# Side-chain swaps in a minibinder for 7,8-dihydroneopterin aldolase

A phenylalanine on a strand of 7,8-dihydroneopterin aldolase offers its aromatic ring as a resting place for a binder helix. The target is a folate-pathway enzyme, here from unclassified Flavobacteriales, and the binder is a helical miniprotein of 67 residues. Every structure and binding outcome below is computed, not measured.

Target sequence: MQLKKYKMALISIEGIKVFAFHGHFPEERTLGGHFIINVWVHTDSEKVVITDEINDTLDYVKIIEIVKREMEKTSKMIESPAKRIVDNILTQDRVKKVKVELEKVSPPVKANFEKISVTLEGEN

Starting binder: SENMTAEELIEAIRRLLLKYGLAKYAPMVIEYLRAFGKTEEEFKEAMREFIRSFKKNAKKQGMKEKV

Here is the predicted structure of the unmutated complex.
């Protein structure tokens, strides 16, 4: 059976900047910090390339809203919001596979690293 | 506000953190926000976002104002 993989699109939404309150230390959850979220979605593009209709493609505005909404739910471990983002994006129409990279940007002072990230994947 | 200068926004952050007993973190917070914004306009927007986000989070977490 011939696979239809050239009818799948990869839509990338990179550099979503969110100020949020996540971290193991209470100061991180109280003062907040910057996070950068990158999202890659494999989506069925078969219909939209024919119809050229907005309703026939991935709603990336909704994806950004999901990211922002889930980042507002304070957590101690960044894996938690990353998983919530993956799970909620997988419920959206036309989503086949999702990869989410969530970066926490550390302050330059007193940091042993410039940033830390978690990457999670999910598929339907 | 959109009309505030960077200096006015810095002072607003200082006052906000003081109200919650976090005044000692104000220099670190301001430096952090400045490093994230590459231009003055980005720095001002980072400060506006901090103020809005901190207030929303403080209410959500039930934080009590201090002297």

Binder helix 2 lies against target E27, T30, L31 and the strand around H34. Helix 3 covers the phenylalanine, target F19, and reaches target F21, R29 and E72. Each variant is made from the running best, initially the starting binder, and compared with it. All swaps are in the binder.

## 1. K56H and N57R

Both swaps fall in helix 3, where K56 forms a salt bridge with target E72, and N57 rests on target F21 while hydrogen bonding to the backbone of target R29. Predicted affinity is far lower, and the pair is dropped. No reliable complex emerges. Disruption of either polar link could be responsible.

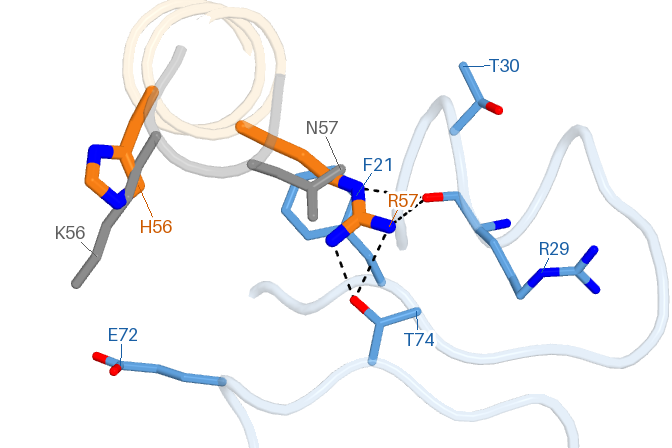
K56H and N57R near target F21, R29 and E72, with old side chains in gray, new ones in orange and target residues in blue. Each close-up shows one of several predicted models, with close polar atoms joined by dashes; the text follows the consensus of the predictions, so the two can differ.

## 2. Y25T and M63T

Threonine replaces both Y25, which lies against target E27 and L31 from helix 2, and M63, a loop residue touching target T30. The modelled interaction gets much weaker, so neither swap stays. The binder cannot be placed with confidence. Threonine may be too short to cover these surfaces.

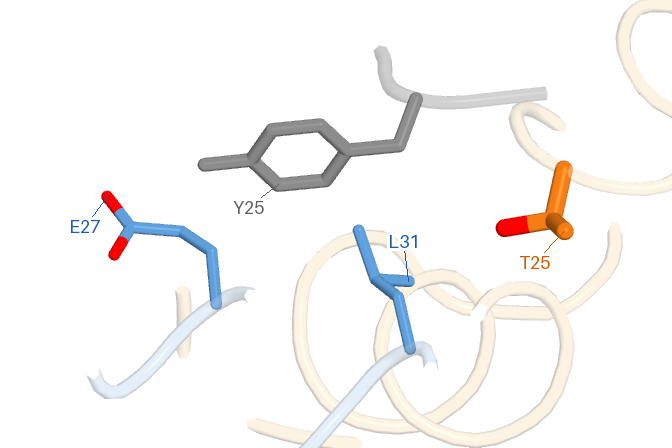
Y25T beside target E27 and L31, with the variant laid onto the earlier design's pose.

## 3. N57H

N57 changes alone, putting histidine where asparagine meets target F21 and the R29 backbone. Predicted affinity increases, and this variant becomes the running best. H57 keeps both interactions and also reaches target T74, although binder M63 leaves target T30. The imidazole ring probably adds packing surface while still supplying a hydrogen-bonding nitrogen.

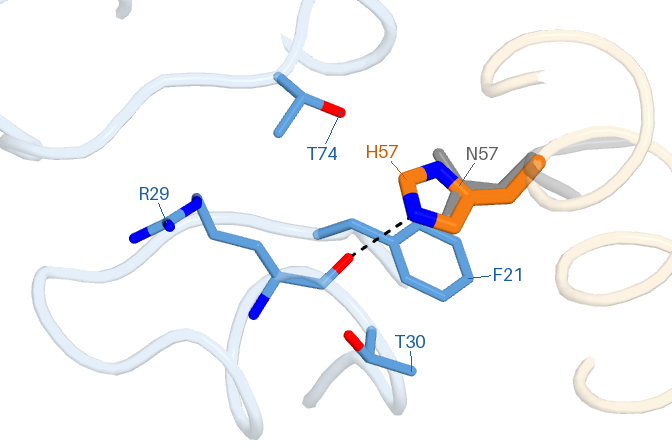
N57H among target F21, R29, T30 and T74.

## 4. R15E and Y32M

R15, in helix 1, has no lasting contact with the target. Y32, in helix 2, lies against target G33, H34, P107 and P108 and hydrogen bonds to the backbone of H34 and V105. The variant is superior by the score, and both swaps carry forward.

E15 also stays off the target, while M32 settles against target F19 and P108. A flexible nonpolar chain may fit here well enough to outweigh the lost hydrogen bonds, but an indirect effect of R15E cannot be excluded.

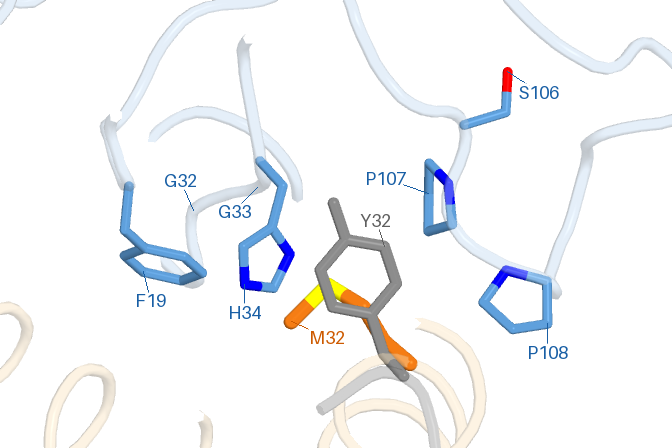
Y32M with target F19, G33, H34, P107 and P108.

## 5. M28W

M28 in helix 2, which only grazes target L31, becomes tryptophan. The swap is predicted to be harmless but brings no clear gain, so methionine stays. W28 leans on target P108. Aromatic rings often pair well with proline, but this contact may be too peripheral to matter.

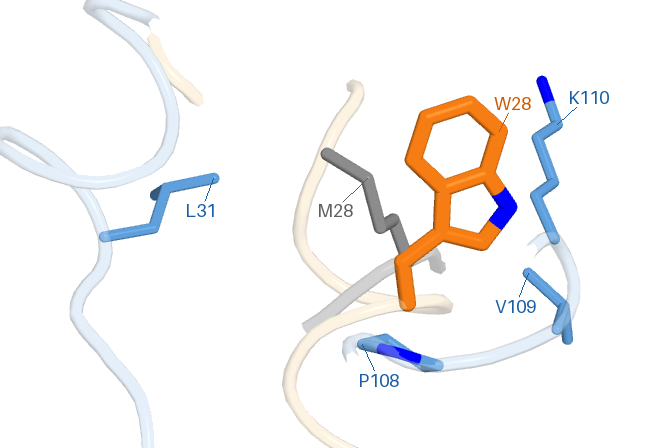
M28W near target L31, P108 and V109.

## 6. M28L and H57M

Leucine replaces M28 at the edge of target L31, and methionine replaces H57, which touches target F21 and T74 and bonds to the R29 backbone. Predicted affinity decreases sharply, and the running best stands. L28 meets target P108, while M57 contacts target F21 and T30 without the hydrogen bond. That loss is a likely cause, though the swaps are not separated.

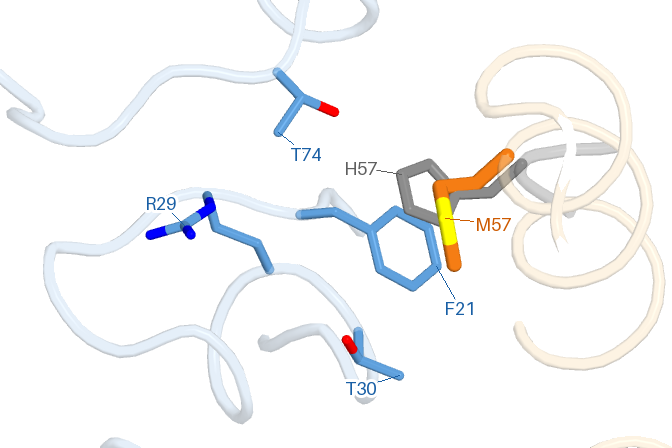
H57M among target F21, R29, T30 and T74.

## 7. F36T and K56R

F36 in helix 2 sits against target H34, and K56 pairs with target E72. With threonine and arginine in their places, the modelled interaction gets weaker, and neither is kept. T36 still touches target H34, now joined by binder M32, but R56 hardly reaches E72. The broken salt bridge, the missing aromatic ring or both may account for the decline.

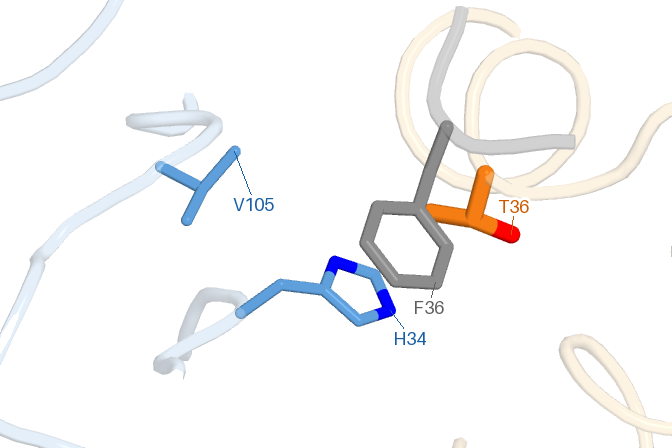
F36T beside target H34 and V105.

## 8. V29L

V29 in helix 2 rests on target L31, and leucine enlarges it by one carbon. This variant is inferior by the score, so valine remains. Despite its size, L29 only brushes L31, while binder F36 gains contact with target V105. The compact shape of valine seems to fit better.

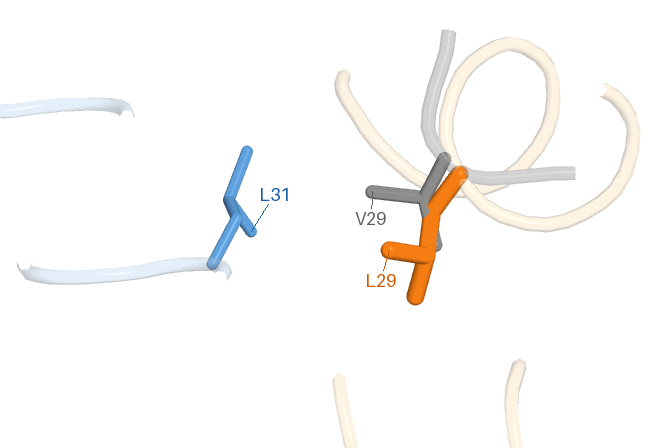
V29L next to target L31.

## 9. K60R

Arginine replaces K60 of helix 3, a hydrogen-bond donor to the backbone of target E72. Predicted affinity is essentially unchanged, and lysine is retained. R60 preserves the bond and adds a salt bridge with E72. Surface ion pairs compete with water, which may be why this one brings no clear benefit.

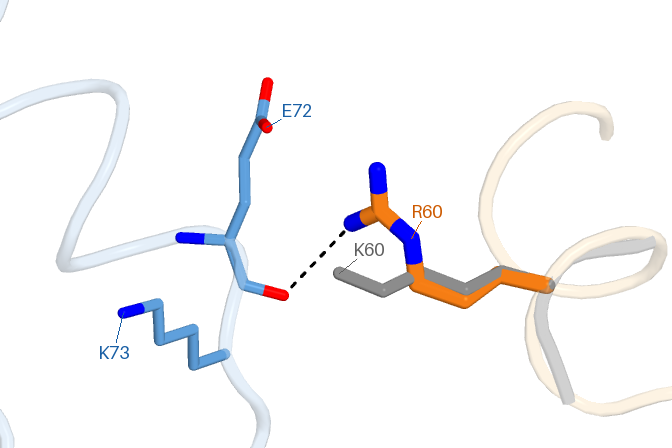
K60R beside target E72 and K73.

## 10. L22V and F36L

Two helix 2 residues shrink: L22, which contacts target T30, and F36, which contacts target H34. The combination is predicted to be very harmful and is set aside. V22 only skims target T30 and L31, while L36 stays on H34. Looser packing at both ends of the helix is plausible, with each swap's share unknown.

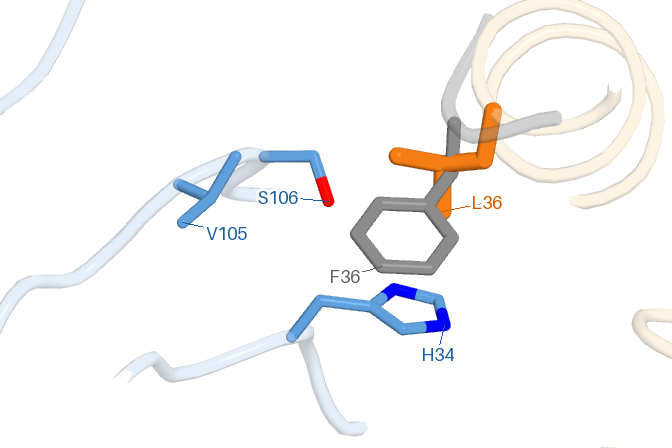
F36L near target H34, V105 and S106.

## 11. E49S and F50R

E49 and F50 in helix 3 both press against target F19. Swapping them for serine and arginine gives a variant that is far inferior by the score and goes no further. Its binding geometry is uncertain. A charged group in place of a phenyl ring probably suits F19 poorly, and serine may leave more of it uncovered.

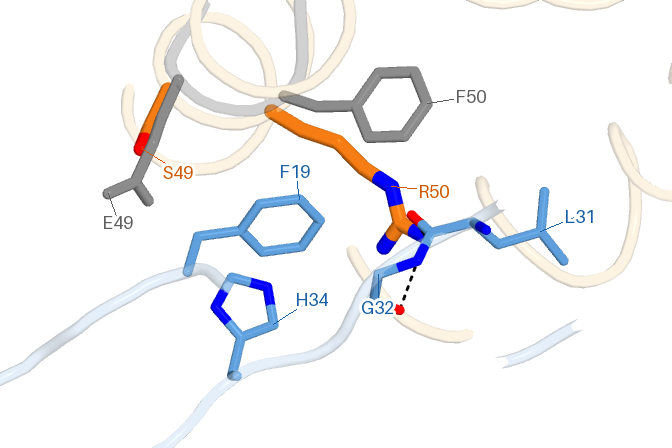
E49S and F50R with target F19, L31, G32 and H34.

## 12. H57F

Phenylalanine takes over from H57, the partner of target F21, T74 and the R29 backbone. Predicted affinity is much lower, so histidine stays. F57 fits against target F21, R29 and T30, and binder M32 gains target H34, but the hydrogen bond and T74 contact disappear. This single swap suggests that a ring needs a polar atom to serve well here.

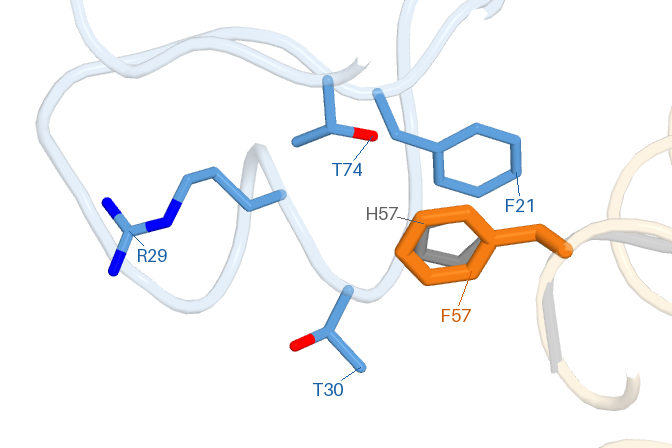
H57F among target F21, R29, T30 and T74.

## 13. A35V and S53T

A35 in helix 2 makes no persistent target contact, whereas S53 in helix 3 touches target F21. Predicted affinity decreases with the two swaps, and both are discarded. V35 remains off the target and T53 remains on F21, so the contacts do not explain the result. Both new residues are beta-branched, which might cost helix stability.

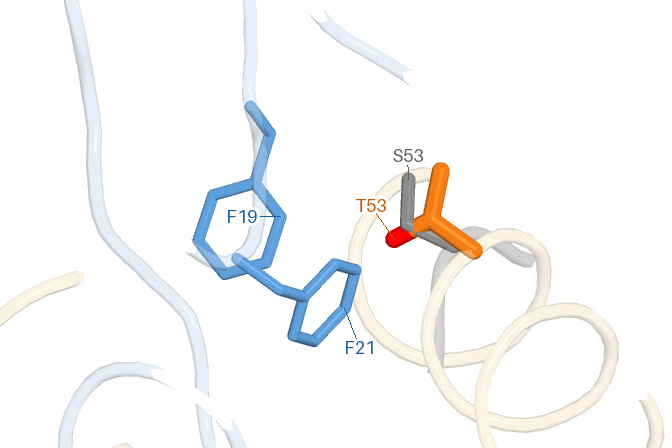
S53T beside target F19 and F21.

## 14. Y25K

Lysine replaces the Y25 ring that spans target E27 and L31. The modelled interaction is about as strong as before, and the running best keeps tyrosine. K25 forms a salt bridge with E27 and still lies along L31. Elsewhere, binder F36 gains target V105 and binder L22 loses target T30. These changes may roughly cancel.

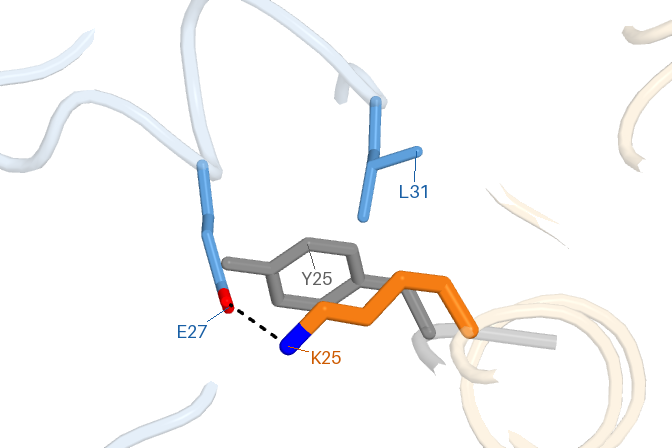
Y25K beside target E27 and L31.

## 15. F36S and H57M

Serine replaces F36 at target H34, and methionine again replaces H57 at target F21, T74 and R29. The modelled interaction gets far weaker, and the variant is dropped. There is no dependable pose to inspect, but methionine cannot donate histidine's hydrogen bond, and serine probably offers H34 little surface.

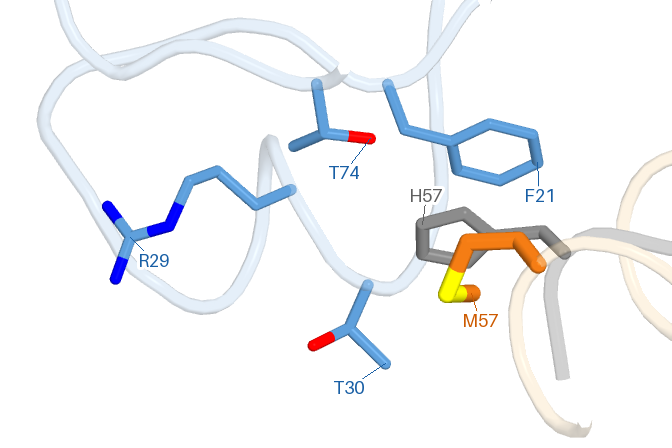
H57M with target F21, R29, T30 and T74.

## 16. F50V and H57T

In helix 3, F50 covers target F19, and H57 sits by target F21 and T74, bonded to the R29 backbone. Valine and threonine at these positions are predicted to be strongly harmful and are not adopted. The binder's placement is unresolved. Both side chains may be too short to reach their former partners, even though threonine can hydrogen bond.

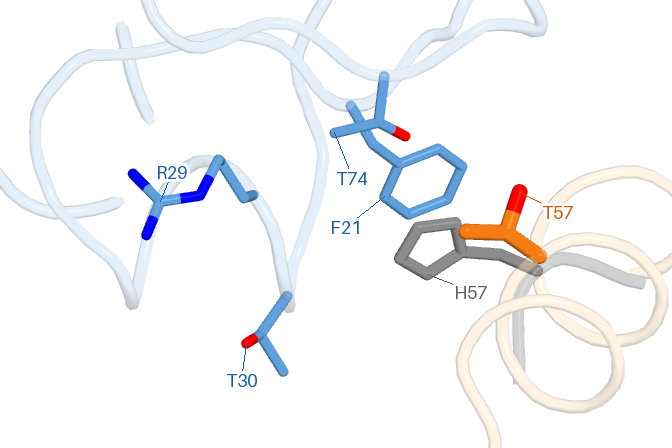
H57T with target F21, R29, T30 and T74.

## 17. F36A and H57V

Alanine replaces the F36 ring on target H34, and valine replaces H57 beside target F21, T74 and R29. Predicted affinity decreases steeply, leaving the running best unchanged. The prediction settles on no trustworthy arrangement. Reduced packing and the absence of a side-chain donor at position 57 are both plausible causes.

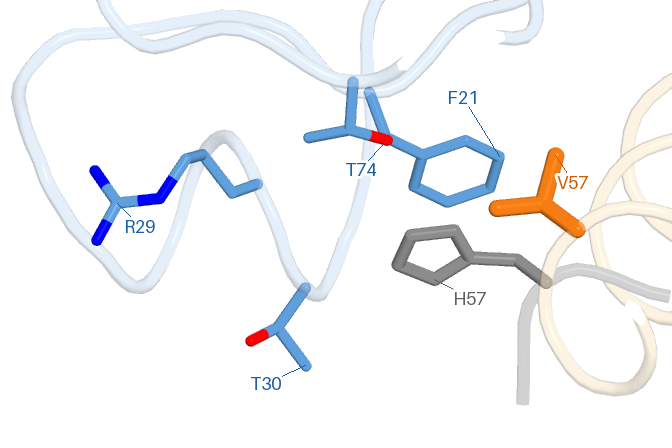
H57V with target F21, R29, T30 and T74.

## 18. L33H and F36W

These helix 2 positions lie a turn apart, with L33 just brushing target H34 and F36 resting on it. Predicted affinity is higher, and the pair enters the running best.

H33 contacts target F19 and H34 and hydrogen bonds to H34. W36 spreads across target K17, H34, I36 and V105, and binder M32 also gains H34. Broader coverage of the strands and the new polar link probably help, but neither swap can take the credit alone.

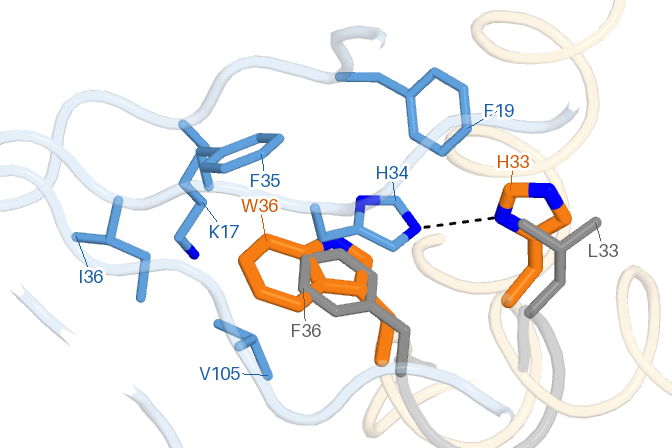
L33H and F36W with target K17, F19, H34, I36 and V105.

## 19. L22F and A46Q

L22 lies against target T30, while A46 in helix 3 makes only glancing contact with target H34. Enlarging both yields a variant that is inferior by the score and is not kept. F22 touches target T30 and L31, Q46 reaches H34, and binder F54 and H57 gain T30. The added contacts do not explain the decline, though crowding is possible.

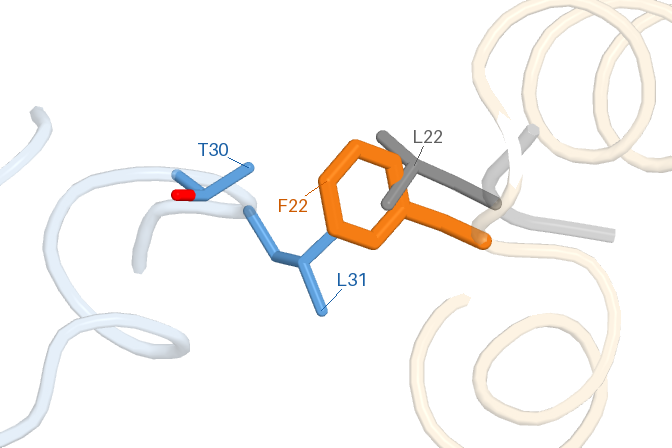
L22F beside target T30 and L31.

## The resulting design

The overall best is variant 18: SENMTAEELIEAIRELLLKYGLAKYAPMVIEMHRAWGKTEEEFKEAMREFIRSFKKHAKKQGMKEKV

It carries R15E, Y32M, L33H, F36W and N57H. Its predicted affinity is far higher than that of the starting binder, and its interface is modelled with confidence.

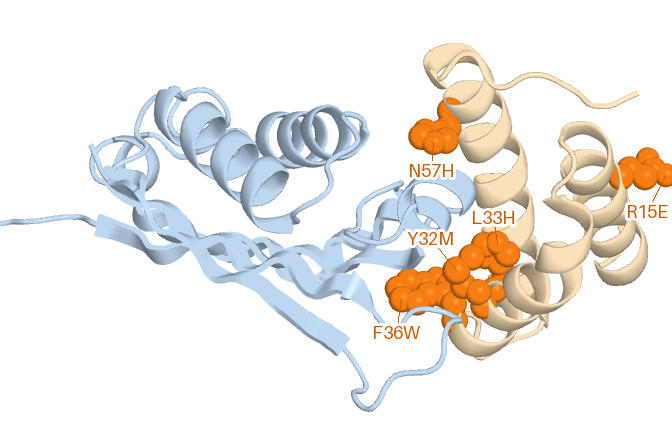
The final complex, with the target in pale blue, the binder in pale orange and side chains that differ from the start as orange spheres.

## What this target wants from a binder

The clearest preference is at binder position 57, where the predictions favor histidine, which can both lie against target F21 and hydrogen bond to the R29 backbone. Along the target strands they favor binder M32, H33 and W36: a flexible nonpolar chain between target F19 and P108, a polar ring bonded to target H34, and a broad aromatic reaching target K17, I36 and V105. Each of these three comes from a paired swap, so its individual value is uncertain.

Around this core, the predictions favor compact binder V29 against target L31. Paired swaps also support keeping binder L22 on target T30, aromatic F50 on target F19, small S53 by target F21 and positively charged K56 opposite target E72. There is more freedom at binder positions 25, 28 and 60, which tolerate lysine, tryptophan and arginine, respectively.

The predictions argue against a nonpolar side chain at binder position 57, leucine at 29 and, less conclusively, removing the aromatic rings at 36 or 50. They favor side chains that match the local shape and polarity over those that simply add contact.